Q: The site on this ArnR1-like winged helix-turn-helix protein, from a marine sediment metagenome, mixes acidic, basic and greasy side chains. How can an antibody Fv cover it without stranding a charge away from water?

The target is: MRRNDLDICADILRITRDGAKKTHIVYKANLNFNMIKRYLKRLIGGELLTLADGHYTATNRGLSWLSRYEDLSYVSAMSPEAAAIVV

The starting design is: VH: DVQLVESGGGLVQPGGSRKLSCAASGFTFSDYNFHWVRQAPEMGLEWVAYIHQSGGIKYYGDTVKGRFTISRDNPKNTLFLQMTSLRSEDTAMYYCARSQPLRKLSSPYGWYWGQGTSVTVSS VL: NIMLTQSPSSLAVSAGERVTMSCKSTQSLELFDDDKQALAWYQQKPGQSPKLLIYWASNRASGVPDRFTGSGSGTDFTLTINSVQPEDLAVYYCHQQADTSTFGGGTKLEIK

Modelled complex:
């Protein structure tokens, strides 16, 4: 139910795959204006996201990170024993 | 030696058409987004159009929407502005501008401008 | 759209004087929680295209003399020229990239 920081970063990278305005990200990721600033800074600082002309776009590095995040989420949904093997 | 060189301006009758070009060199054209900005005589800067590096995302200013089309040819390093239904208020110097995506928080964040090409719509 | 209002629309000063001009936005230009302001200043000399002077509200672009200083945050921004030179005759524009780009109306600087 409650998302951690990684869940929110993944949501933003999914939303920005083909580019998105800040207001669209806030709406789609169920965030508020103050929360979005921290995540956008973190994602751009990690080179997972770029900004140009009011549009945020996931980088290839960002999409690779998202793919690994989704693989880990899949393993965690299987069982605790399977999740331990992935580490 | 980044260069942006606009061409295709000149005198056009009202209702006419004109296609502007912007030839780019000294950088990887497909990595950047582009704008057209115009400036009427003795006036300020008016943003006209935007095109994303993918070529698939385009925006237009309200005063030109439906009459102007921005496009790009990445293999030829060229940006275009197709203008139709020209009016006297479209008389201006037209600049192409390259916008740099923000990839690092410390990077410069501004546009590089060409020298402009003049369009005059005589009425 | 975020609107930018520049003042004054024009001014004339003697060489060596200090000049201050204002740019005000209808919305905050703060992008992140680190006070980065998506505001730039451009100089357009007569017959030339705009040239980047200041980005992030206060950072001088490469090759820009240190007499040019940008400051401000949120909705209120200032460009200062500490000792105006004859070659500073130009129109100065502010520009925001916090959302869809817009320009201020410009401030014309003349040298007496």

A: Any polar group it buries needs a partner to replace that water. All the structures and binding outcomes here are predicted, and none is measured. HC and LC mark the antibody's heavy and light chains, each numbered sequentially; residues without either label belong to the target.

Q: What does HC Tyr59 to Glu, in CDR-H2, do?

A: This mutant is predicted to bind more tightly and becomes the incumbent. The tyrosine lies against His55 and hydrogen-bonds to it, whereas glutamate forms a salt bridge with Lys21. HC Tyr50 takes over at His55, so the design appears to gain a charge pair while keeping the histidine engaged.

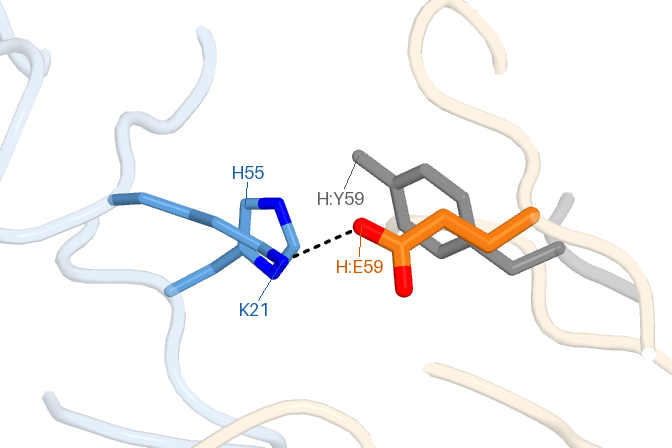
HC Tyr59 to Glu near Lys21 and His55, with the old side chain gray, the new one orange and target residues blue. Dashes in these pictures mark polar contacts in a single prediction; some don't hold up in repeat predictions, and the text doesn't count them.

Q: What about HC Asn33 to Ser with LC Gln97 to Ser?

A: Predicted binding tightens, and both changes are kept. Each amide gives up a hydrogen bond to Asp53. HC Ser33 has no lasting contact, but LC Ser97, in CDR-L3, bonds backbone to backbone with Gly54, and HC Trp111 settles against Asp53. Smaller side chains may let this target turn sit better, though neither change can be credited alone.

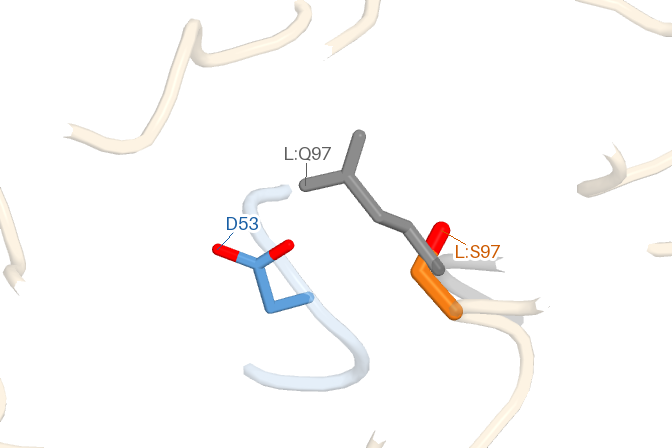
LC Gln97 to Ser beside Asp53.

Q: And HC Tyr50 to Phe with LC Asp34 to Gly?

A: The mutant is predicted to bind about as tightly, so the incumbent stays. Phenylalanine loses the hydrogen bond to His55 but still rests against it. Glycine drops a salt bridge to Lys41, and neighboring LC Asp35 forms one instead, which may cushion the loss.

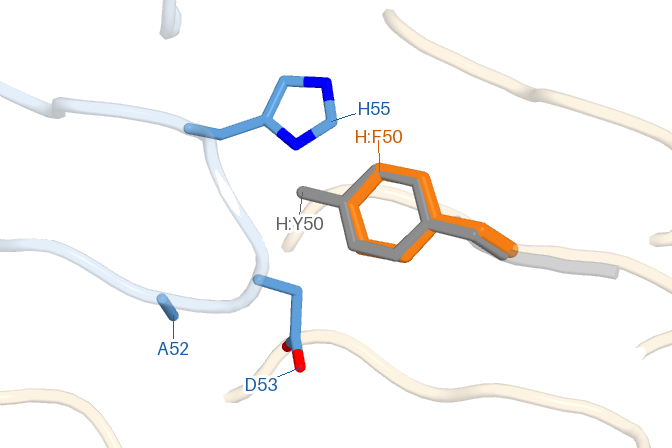
HC Tyr50 to Phe with Ala52, Asp53 and His55.

Q: How do HC His35 to Phe and HC Leu105 to Ala fare?

A: Together they are predicted to bind far more weakly and are discarded. Phenylalanine stays against Asp53 but cannot hydrogen-bond as histidine does. In CDR-H3, alanine falls short of the helix surface that leucine covers at Lys41, Ile44 and Gly45. Either loss could be responsible.

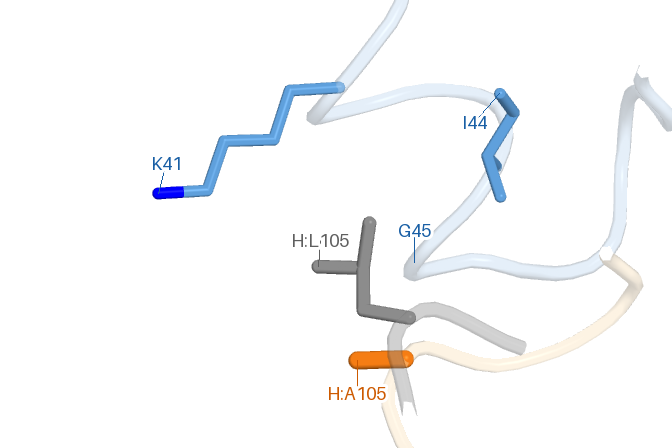
HC Leu105 to Ala facing Lys41, Ile44 and Gly45.

Q: What happens with HC Ile57 to Gln?

A: Predicted binding hardly moves, and isoleucine stays. It touches Gly19 and His55, while glutamine hydrogen-bonds to the Gly19 backbone. Hydrogen bonds from HC Tyr50 to His55 and from HC Ser54 to the Asp18 backbone disappear, so gain and loss seem to cancel.

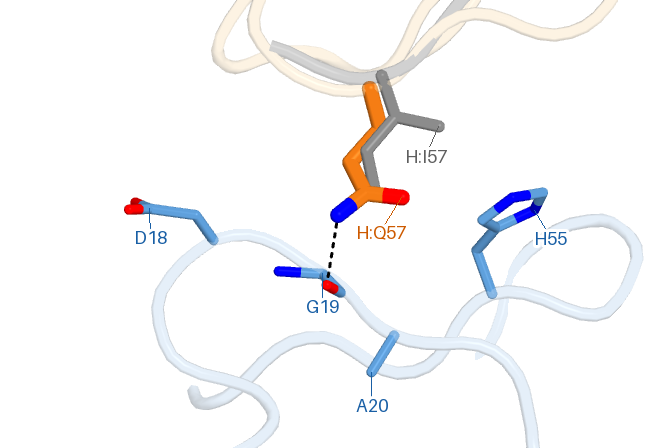
HC Ile57 to Gln near Asp18, Gly19, Ala20 and His55.

Q: And HC His52 to Leu, also in CDR-H2?

A: Much weaker binding is predicted, so histidine is retained. Its ring fits against Asp18, Gly19 and Thr57, hydrogen-bonding to the Asp18 backbone and to Thr57. Leucine only grazes them, and HC Tyr50 and HC Ser54 lose their hydrogen bonds too. The polar ring probably helps position this whole loop.

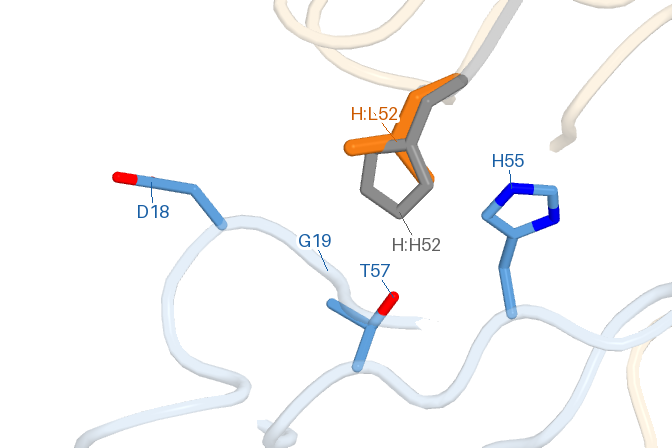
HC His52 to Leu among Asp18, Gly19, His55 and Thr57.

Q: What of HC Arg103 to Pro with HC Trp111 to Phe?

A: This mutant is predicted to bind far more weakly and is set aside. Proline keeps arginine's contact with Thr50 and adds Ile44, but HC Leu102 leaves Ile44, HC Lys104 loses contact with Glu47 and HC Leu105 leaves Lys41. That suggests proline's rigid ring distorts CDR-H3. Phenylalanine also loses tryptophan's hydrogen bond to Asp53 and scarcely reaches it.

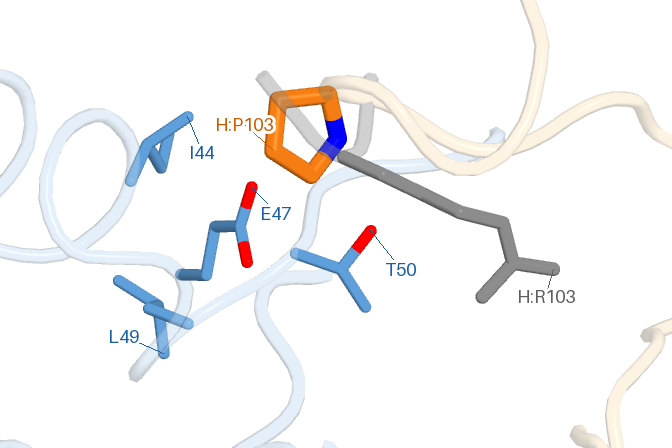
HC Arg103 to Pro near Ile44, Glu47, Leu49 and Thr50.

Q: Suppose HC Trp111 to Phe comes with HC Lys104 to Gly?

A: The prediction is essentially level with the incumbent, which stands. Glycine trades lysine's salt bridge to Glu47 for a backbone hydrogen bond with Ile44, and phenylalanine again sits back from Asp53. Its tolerance here points to proline as the previous mutant's main trouble, although glycine could be compensating.

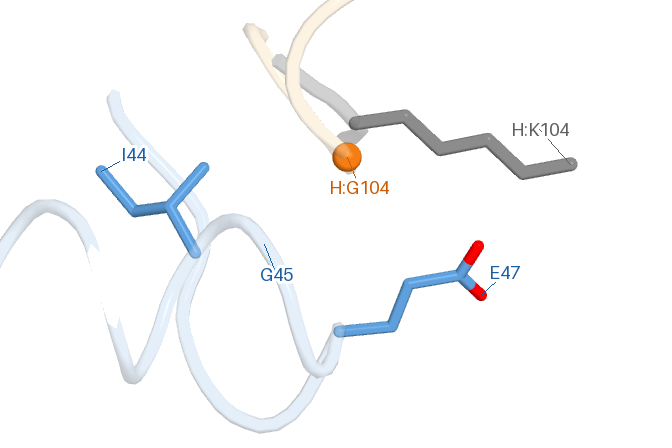
HC Lys104 to Gly beside Ile44, Gly45 and Glu47.

Q: What does HC Tyr50 to Ser do?

A: It is predicted to bind more weakly, so tyrosine remains. Serine loses both the hydrogen bond and the ring contact with His55, and HC His52 slips from Gly19 and the Asp18 backbone. Since phenylalanine is tolerated in its paired mutant, the ring seems to matter more than the hydroxyl.

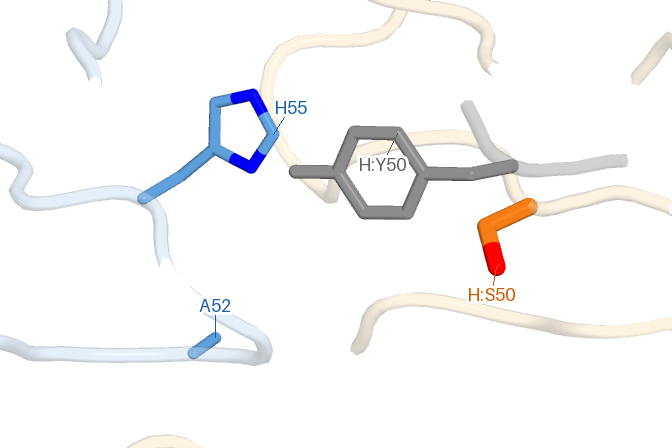
HC Tyr50 to Ser with Ala52 and His55.

Q: How about LC Leu31 to Ile and LC Lys36 to His, both in CDR-L1?

A: The pair is predicted to bind more tightly and joins the incumbent. Leucine lies against Leu51, which isoleucine merely brushes, and neither residue at LC position 36 holds a target contact. The benefit may be indirect: LC Phe32 gains Leu51 and Tyr56, and LC Glu30 pairs with Lys37, although LC Asp34 loses Lys41. The loop apparently resettles, but which change drives this is unclear.

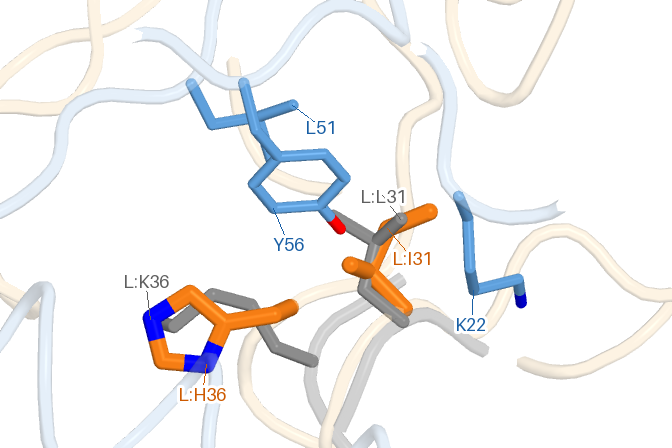
LC Leu31 to Ile and LC Lys36 to His, with Lys22, Leu51 and Tyr56.

Q: And HC Tyr109 to Phe with LC Phe32 to Glu?

A: Predicted binding falls sharply, and neither is kept. HC Tyr109 touches Ala52 and hydrogen-bonds to the Asp53 backbone, and its replacement does neither. LC Phe32 spans Leu40, Lys41, Ile44, Leu51 and Tyr56. Glutamate hydrogen-bonds to Tyr56 but abandons Ile44 and Leu51, and the Lys37 salt bridge goes too. Putting a charge on this greasy patch is probably costly, though both changes may contribute.

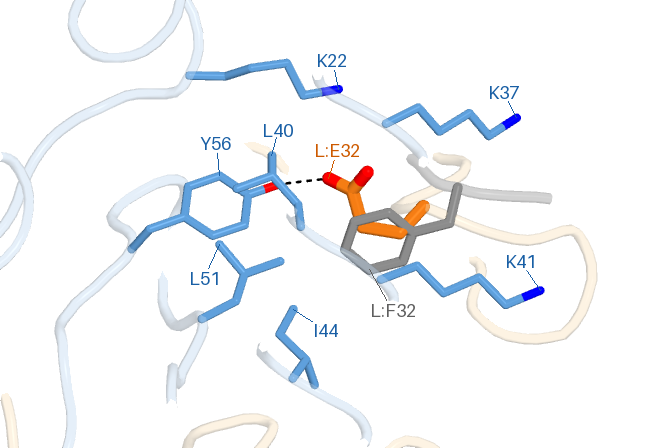
LC Phe32 to Glu among Lys22, Lys37, Leu40, Lys41, Ile44, Leu51 and Tyr56.

Q: What if HC Glu59 to Tyr and LC Ser97 to Gln restore the starting residues?

A: The mutant is predicted to bind more weakly, leaving the incumbent in place. Tyrosine touches Lys21 and His55 without glutamate's salt bridge or hydrogen bond. Glutamine bonds to Asp53 and keeps the backbone link to Gly54, so that link does not require serine. The lost charge pair is the likelier cause, given the earlier single change at HC position 59.

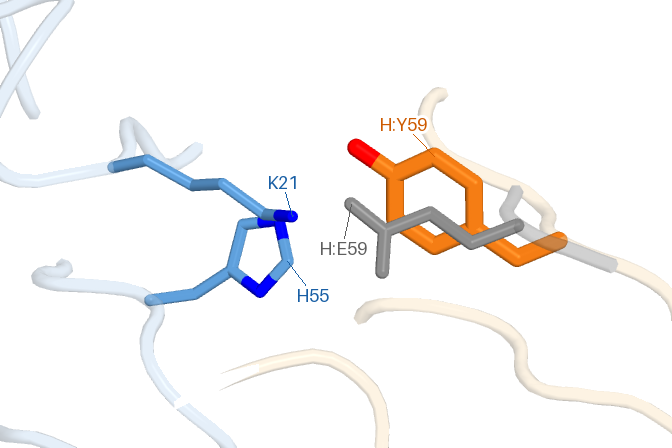
HC Glu59 to Tyr near Lys21 and His55.

Q: What comes of HC Pro101 to Met with LC Ser97 to Asp?

A: Weaker binding is predicted, and both are dropped. Methionine reaches Thr50 and Ala52, which proline only skims. Aspartate keeps the Gly54 link and bonds to the Asp53 backbone, but brings its negative charge close to that acid, while HC Trp111 loses its snug contact there. Repulsion is plausible, as is a loosening of CDR-H3 without proline.

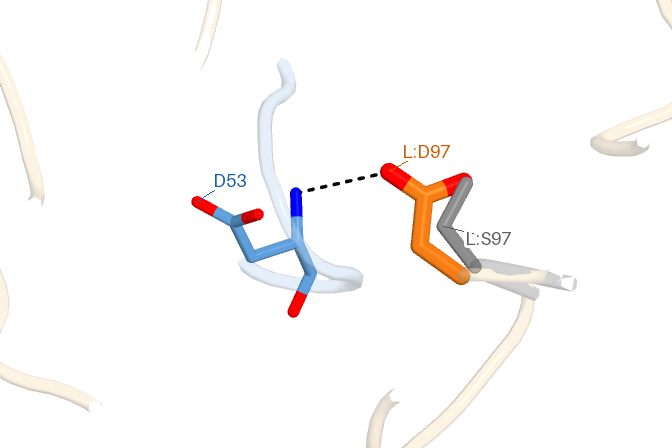
LC Ser97 to Asp beside Asp53.

Q: And HC Gln53 to Arg with LC Ala98 to Ile?

A: This pair is predicted to bind more weakly and is not adopted. Arginine meets Thr57 more fully than glutamine, and isoleucine, like alanine, hardly touches Gly54. Those contacts don't explain the result. Elsewhere, LC Glu30 loses Lys37, LC Phe32 yields Leu51 to LC Ile31, and HC Trp111 eases off Asp53, hinting at a shifted fit.

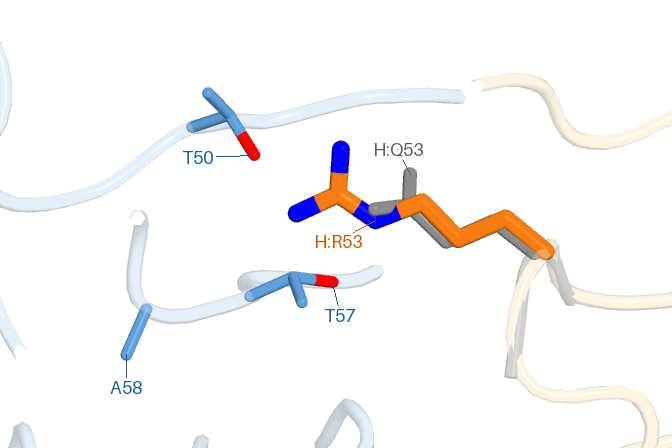
HC Gln53 to Arg near Thr50, Thr57 and Ala58.

Q: What about HC Lys104 to Arg with HC Leu105 to Ile?

A: The prediction shows no clear difference, so the incumbent holds. Arginine preserves the Glu47 salt bridge, and isoleucine still covers Lys41 and Ile44, though not Gly45. Similar chemistry seems to serve about equally.

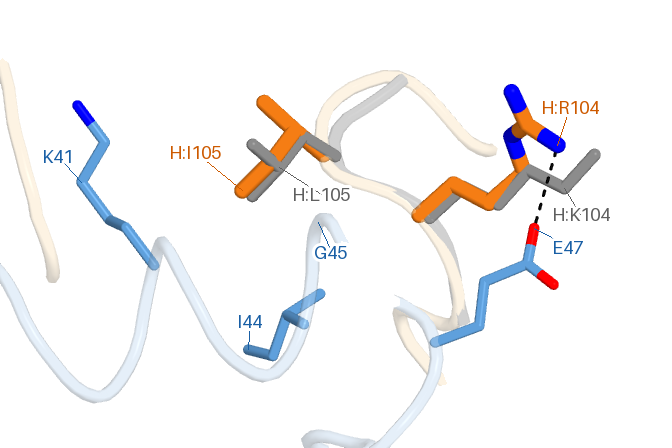
HC Leu105 to Ile and HC Lys104 to Arg, with Lys41, Ile44, Gly45 and Glu47.

Q: Which design is best overall?

A: The incumbent, carrying HC Asn33 to Ser, HC Tyr59 to Glu, LC Leu31 to Ile, LC Lys36 to His and LC Gln97 to Ser. It is predicted to bind far more tightly than the start, with a confidently modelled interface.

Its sequence is: VH: DVQLVESGGGLVQPGGSRKLSCAASGFTFSDYSFHWVRQAPEMGLEWVAYIHQSGGIKEYGDTVKGRFTISRDNPKNTLFLQMTSLRSEDTAMYYCARSQPLRKLSSPYGWYWGQGTSVTVSS VL: NIMLTQSPSSLAVSAGERVTMSCKSTQSLEIFDDDHQALAWYQQKPGQSPKLLIYWASNRASGVPDRFTGSGSGTDFTLTINSVQPEDLAVYYCHQSADTSTFGGGTKLEIK

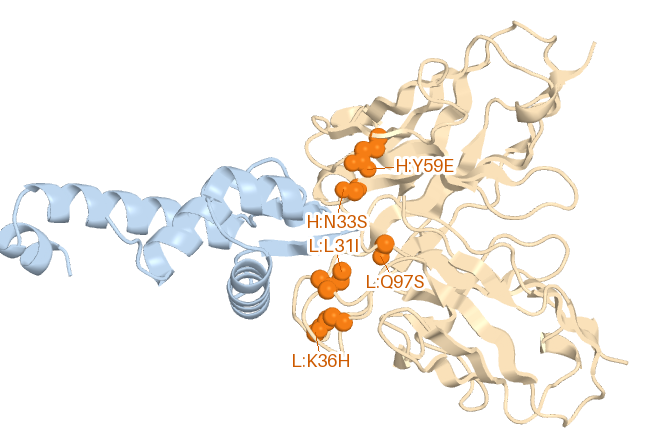
The final complex, target pale blue and binder pale orange, with side chains that differ from the start as orange spheres.

Q: What does this target want from a binder?

A: The predictions favor sizeable nonpolar side chains over Ile44 and Leu51 and their surroundings, supplied by LC Phe32, HC Leu102 and HC Leu105. Acids suit the lysines, most clearly HC Glu59 at Lys21, with LC Glu30 at Lys37 and LC Asp33 at Lys41. HC position 52 favors histidine's polar ring, and HC position 50 an aromatic ring against His55. Around Asp53, the favored design offers hydrogen-bonding partners, including HC His35 and HC Tyr109, with a small neutral residue at LC position 97.

Single changes argue against leucine at HC position 52 and serine at HC position 50. With less certainty, since they come from pairs, the predictions also disfavor an acid or a lost hydrogen-bond donor beside Asp53, a charge at LC position 32, alanine at HC position 105 and proline at HC position 103.